Fitting a nanobody to a charged helical surface

How does a binder hold on to a surface where glutamates and arginines lie beside leucines and isoleucines? Covering nonpolar side chains tends to pay, but stripping water from a charge is costly unless a polar partner takes its place. That is the problem posed by this mostly helical, acidic site on a tetratricopeptide repeat protein from Pseudofrankia.

The target sequence: EARPDTFLPTLATSLNNMSLQMGRVGRRKNALAASEQAVSIQRRLAEGRPDTFLPDLAMSLNNMSVQLGGLNRWEDSLVASEEAVGVYRRLTEVQPAIFLRDLAKSLNNMSTILVKLGRDDNAKIIREELIEIEETD

The starting nanobody: EVQLVESGGGLVQPGGSLRLSCTASGMISNILRAGWYRQAPGNQRELAATINMVGKTKYADSVKGRFTISRDKNTVYLQMNSLKPEDTAVYYCHLRAFDTPITAEDYWGQGTQVTVSS

Folding the sequences together gives this model.
Amino acid sequence: EARPDTFLPTLATSLNNMSLQMGRVGRRKNALAASEQAVSIQRRLAEGRPDTFLPDLAMSLNNMSVQLGGLNRWEDSLVASEEAVGVYRRLTEVQPAIFLRDLAKSLNNMSTILVKLGRDDNAKIIREELIEIEETD
Amino acid sequence: EVQLVESGGGLVQPGGSLRLSCTASGMISNILRAGWYRQAPGNQRELAATINMVGKTKYADSVKGRFTISRDKNTVYLQMNSLKPEDTAVYYCHLRAFDTPITAEDYWGQGTQVTVSS
């Protein structure tokens, strides 16, 4: 029988997909619970093999941020988004061709959260970062 | 606390070359933009070159083709070729970096003198 560590990435992906589906049909607390489980698994995996699992952790954190926003928990949503953006900034610095789009998506999410919180000056800084990374001269 | 340590300035003849370097102490990793600005006596500080987090560069028209900015982690370089007397100035290293996930700060070096004179 396969070890739990061999199947944990598949479980985390399934939980993330389930969370997205539950959110679409309005089961918001269940969507959040599934996303929290996905983040917990991805965090454990990333601690052991960060090069392999940091992208998955960032994606799960961004999804959890969205689910928290769906429950109007905007301060908690920001905390998750801050962590996701932090990981994507790190990944993009090393491999911009791979992660630039993911960073941009996470920055758009963060900007929305900051506006919801009335933090317009912070949102402006985040939008400046978006402009910098999407500039195509 | 982030501190910028600049080196590479000095006196050079017209047509010569210098390489400036600037190293950020304090383990900064979220640099949005890095650059070199210059200020001649009696003038305002002006942009010479910048490089952003994805490697895109911008240059003042007066240095385009002669200066090359590059970055390796927390060190920023300015290769200055075909130097002219009008390049004489104090050159300042600049970093804009996030100190929290949602706030950014500007950091400036103390400046290094570049003098182009026969």

The structures here are predicted, and every change in binding is a model's assessment of them, not a measurement. Residues are numbered sequentially along each chain, not by an antibody scheme. All mutations are in the nanobody, each made on the parent sequence, meaning the best design so far.

What does V54→F do in CDR2, where valine rests against target P96 and L100? The mutant is superior by the score and becomes the parent sequence. The ring leaves P96, keeps L100 and reaches target T92, E132, I133 and T136, probably filling space that valine cannot. Elsewhere, binder N52 gains hydrogen bonds to target E132 and T136, while the binder's framework R71 loses its salt bridge to target E93.

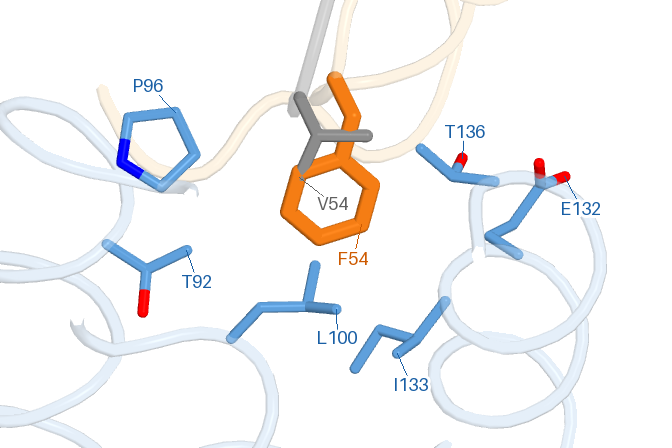
V54→F, with the old side chain in gray, the new one in orange, and target residues including T92, L100 and I133 in blue. Each close-up shows one of several predicted models, with close polar atoms joined by dashes; only those that persist from model to model count as bonds in the text.

What about L32→Y in CDR1 with M53→Y in CDR2? Both old residues touch target E129, and the leucine also meets E128 and E132. The pair is computed to be favorable and is carried forward. Binder Y32 hydrogen-bonds to target E132, while binder Y53 lies against target R89 and E93 and hydrogen-bonds to E129. The R71 bridge returns, though salt bridges to target E128 disappear. Tyrosine plausibly suits this surface by offering both packing and a hydroxyl for a carboxylate, but the credit cannot be divided.

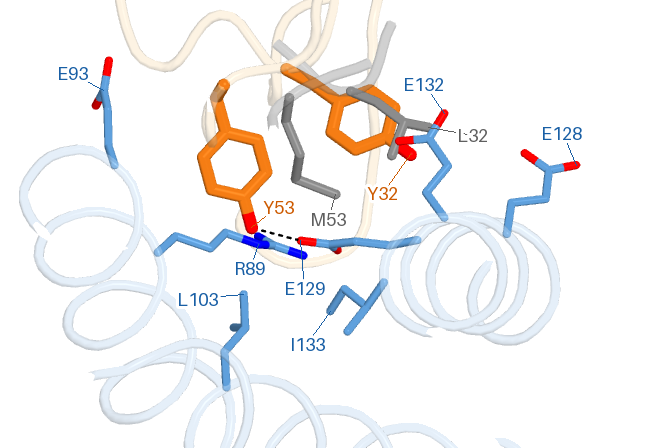
L32→Y and M53→Y among target R89, E93, E129 and E132.

How does N30→E fare with I102→W? Binder N30 has no lasting contact, while I102, in CDR3, nestles against target M110, L114 and N122, with a backbone hydrogen bond to N122. This mutant is far inferior by the score. Tryptophan spreads onto target L78, E82, R119 and I126 but loses that bond, and the glutamate only grazes target R90. The bulky ring may displace the loop, although either mutation could be responsible.

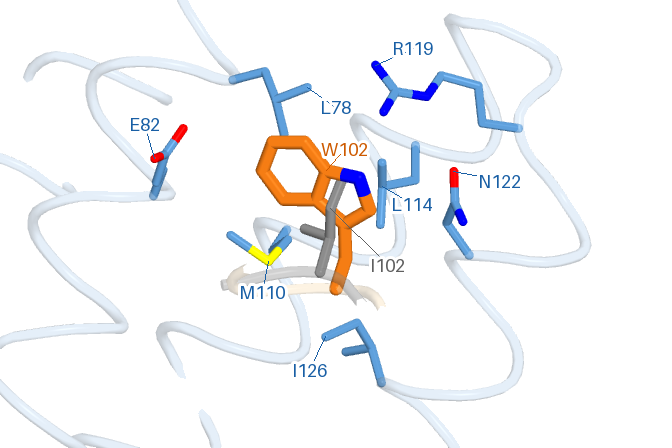
I102→W with target E82, M110, L114 and N122.

What happens when N30→I accompanies R33→F, replacing the unengaged asparagine and a CDR1 arginine that forms a salt bridge with target E132? The result is computed to be strongly unfavorable. Isoleucine reaches target R89 and R90, but phenylalanine finds no stable partner, and binder Y32 and N52 lose their hydrogen bonds to E132. Disruption of that whole polar cluster is a plausible cause.

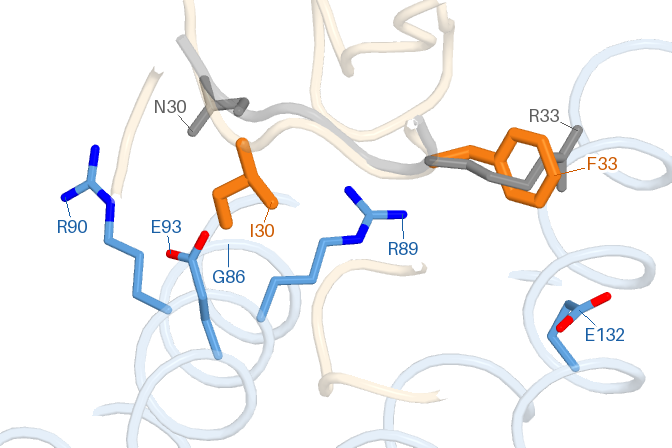
N30→I and R33→F with target R89, R90 and E132.

Does F98→W matter in CDR3, where phenylalanine leans on target R89? By the score, it is about level with the parent sequence, which stays. Tryptophan meets the same arginine, so its extra area seems to add little. The bridge from binder R71 to target E93 drops out.

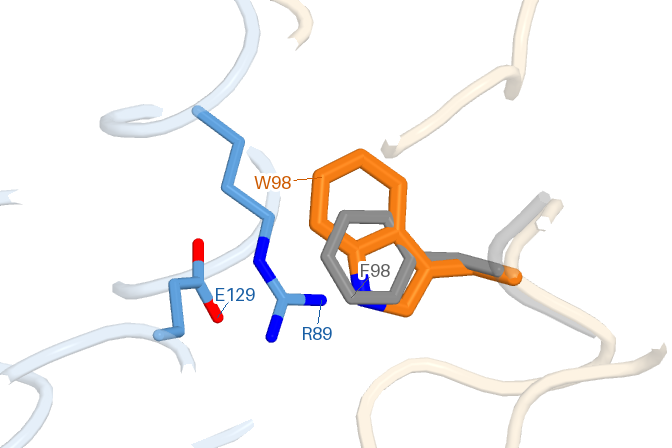
F98→W beside target R89 and E129.

And P101→G, at a CDR3 proline that touches target E82 and makes a backbone hydrogen bond to R89? This single mutation is computed to be highly unfavorable. The model cannot place the mutant reliably, so there are no new contacts to read. Proline's rigidity may hold the loop in a shape that flexible glycine does not maintain.

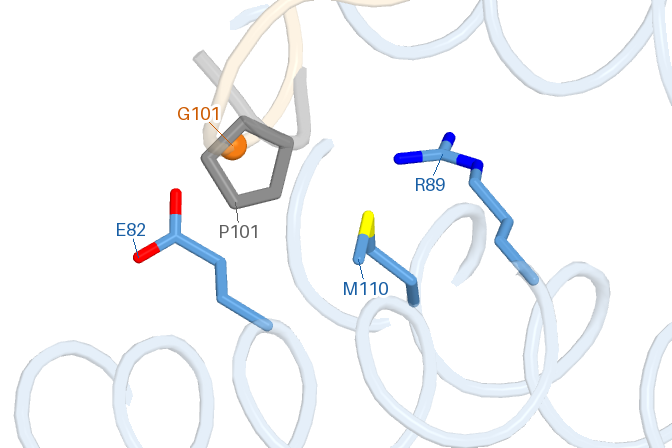
P101→G with target E82, R89 and M110.

What follows from F54→G with F98→L? The first ring covers target T92, L100, E132 and I133, and the second sits on R89. The mutant is far inferior by the score, and its binding arrangement is uncertain. Losing the broad packing of binder F54 is a likely contributor, though it is not tested alone.

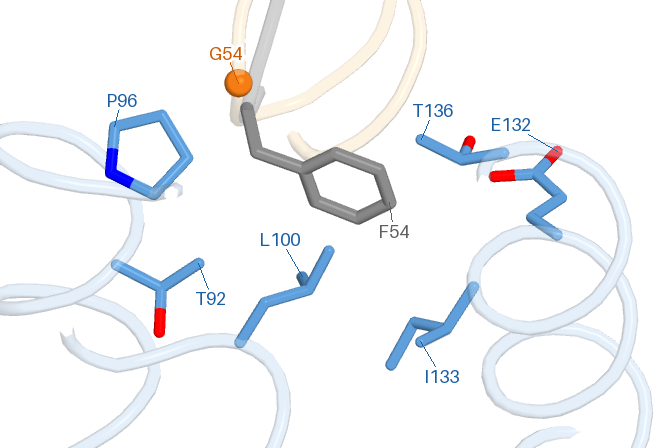
F54→G, overlaid on the earlier design's pose, with target T92, L100, E132 and I133.

How do Y53→I and K56→R combine in CDR2? The tyrosine contacts target R89 and E93 and bonds to E129, while the lysine just brushes target T136. Together they are computed to be strongly unfavorable, and no dependable pose emerges. Isoleucine lacks both ring and hydroxyl, which may matter more than exchanging one positive residue for another.

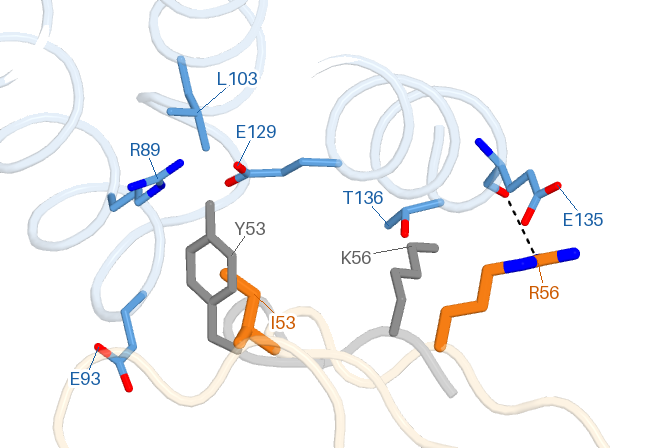
Y53→I and K56→R with target R89, E93, E129 and T136.

What of T57→L in CDR2 and E105→V in CDR3, neither position being in steady contact with the target? The mutant is superior by the score and becomes the new parent sequence. Neither replacement engages the target, so contacts do not explain the gain. Removing a negative charge from the binder might ease repulsion from the acidic site.

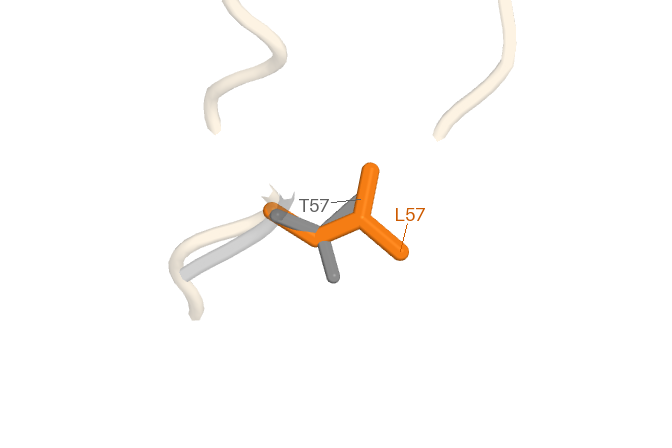
T57→L, with no target residue near enough to draw.

What if F98→W, at the ring on target R89, comes with T103→E, at a CDR3 threonine that skims target N122? The combination is computed to be unfavorable. Both positions keep essentially the same contacts, leaving the added negative charge as a possible explanation.

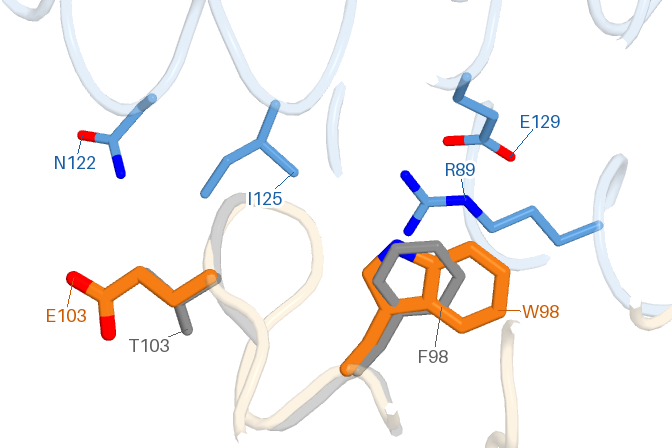
F98→W and T103→E with target R89, N122, I125 and E129.

How does R33→S with F98→M compare, given the arginine's bridge to target E132 and the ring's contact with R89? The score is essentially unchanged, and the parent sequence stays. Serine has no steady partner, and methionine only grazes target R89 and I125. However, binder K58 now bridges to E132 and binder Y32 packs against it, perhaps compensating for the missing arginine.

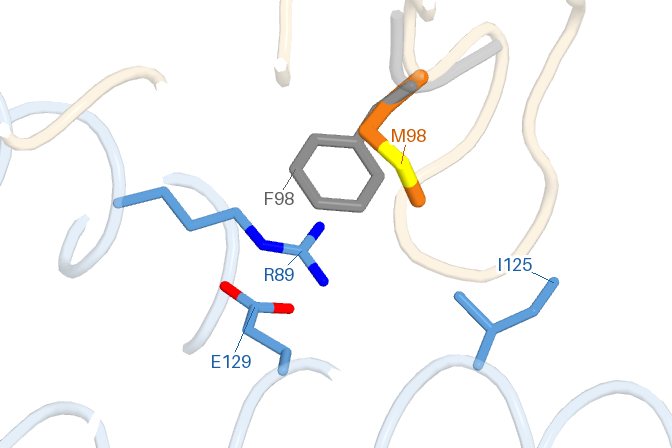
F98→M with target R89, I125 and E129.

What does F98→W do alone in this parent sequence, where phenylalanine still rests on target R89? It is computed to be roughly neutral and is not kept. Tryptophan again holds the same contact, which points to T103→E as the liability in the earlier pairing.

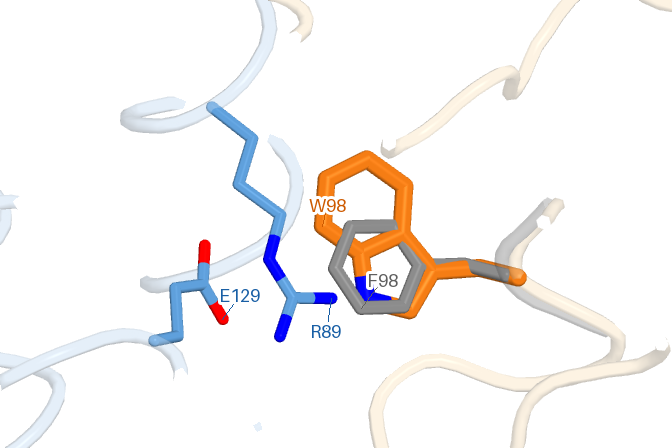
F98→W near target R89 and E129.

What comes of Y32→R with F54→H? The tyrosine touches target E129 and hydrogen-bonds to E132, and the phenylalanine spans target T92, L100, E132 and I133. By the score, this mutant is inferior. Arginine forms a salt bridge with E132, but histidine retains only T92 and L100, and binder N52 loses its bond to E132. The new charge pair apparently fails to offset those losses.

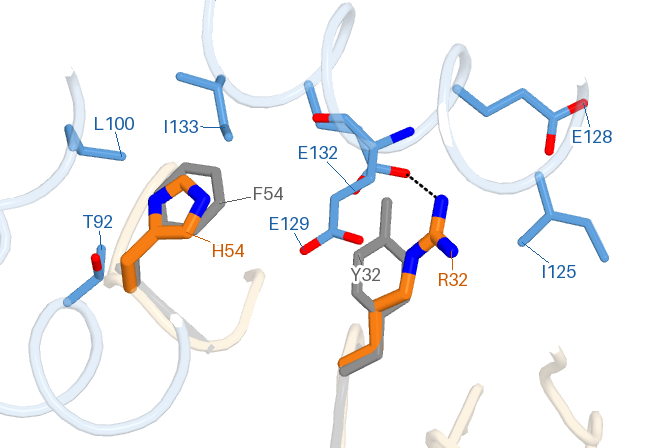
Y32→R and F54→H with target T92, L100, E129, E132 and I133.

And Y32→R with Y53→D, replacing the tyrosines that hydrogen-bond to target E132 and E129, respectively? This pair is computed to be very unfavorable, with no trustworthy placement on the target. Aspartate would put a negative charge near target E93 and E129, so repulsion is a reasonable guess.

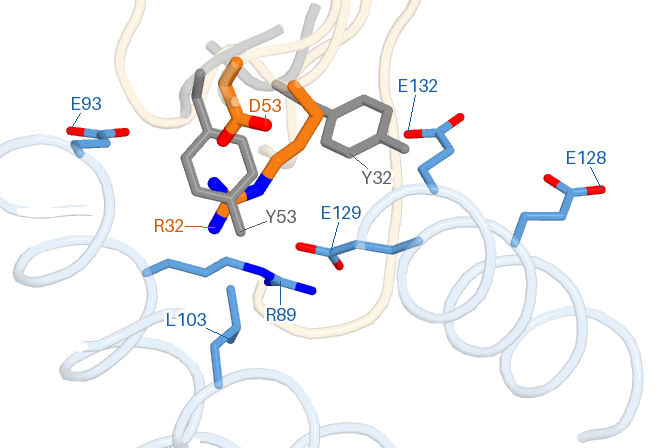
Y32→R and Y53→D with target R89, E93, E129 and E132.

What do D99→K and A104→L do at CDR3 positions with no persistent target contact? The mutant is superior by the score, and both mutations are kept. Leucine now reaches target I125, while lysine remains unengaged, and binder K56 loses a hydrogen bond to the backbone of target E135. New nonpolar packing, a more positive loop, or both could account for the gain.

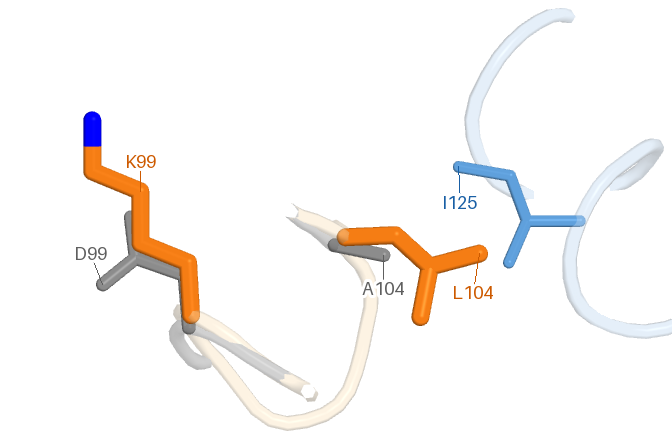
D99→K and A104→L with target I125.

How does Y53→I fare with F98→Y? Here the old tyrosine lies against target R89, E93 and L103 and bonds to E129, and the phenylalanine touches R89. The mutant is far inferior by the score. Binder Y98 gains a hydrogen bond to target E129, but I53 makes no lasting contact, and binder K56 loses its salt bridge to target E135. Reaching E129 from elsewhere seems no substitute for tyrosine at position 53.

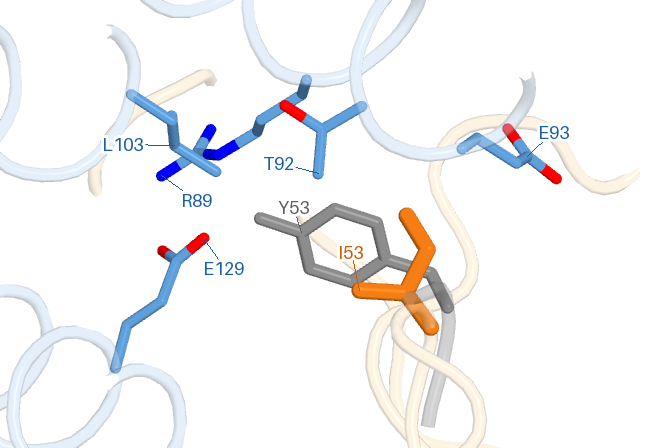
Y53→I with target R89, E93, L103 and E129.

The best design overall carries L32→Y, M53→Y, V54→F, T57→L, D99→K, A104→L and E105→V. It is far superior to the start by the score, and its interface is predicted with confidence.

Its sequence: EVQLVESGGGLVQPGGSLRLSCTASGMISNIYRAGWYRQAPGNQRELAATINYFGKLKYADSVKGRFTISRDKNTVYLQMNSLKPEDTAVYYCHLRAFKTPITLVDYWGQGTQVTVSS

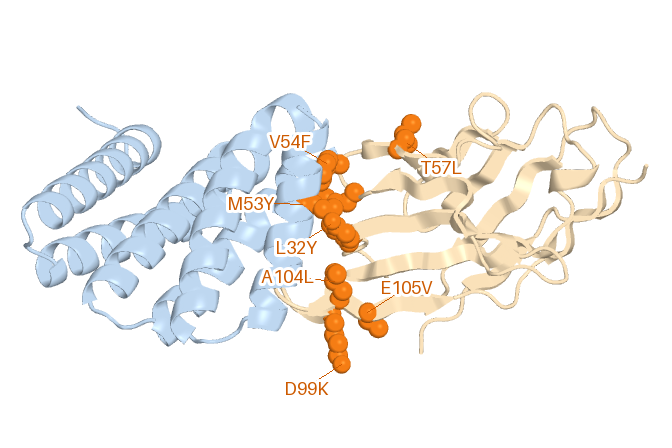
The whole final complex, with the target in pale blue, the binder in pale orange, and side chains that differ from the start as orange spheres.

Against this target, the predictions favor aromatic residues in CDR1 and CDR2: tyrosines at binder positions 32 and 53 to hydrogen-bond with target E132 and E129, and phenylalanine at 54 to cover target L100 and I133. Binder R33, N52, K56 and R71 supply further partners for the target's glutamates, though R33 appears replaceable when another residue takes over. In CDR3, the predictions favor rigid P101, I102 against target M110 and L114, and leucine at 104 beside target I125, while position 98 accepts phenylalanine or tryptophan about equally.

They also lean toward fewer acidic residues on the binder. The changes to avoid, mostly inferred from paired mutations, are added negative charge, glycine at 54 or 101, loss of the tyrosine at 53, extra bulk at 102, and leaving target E132 without polar partners.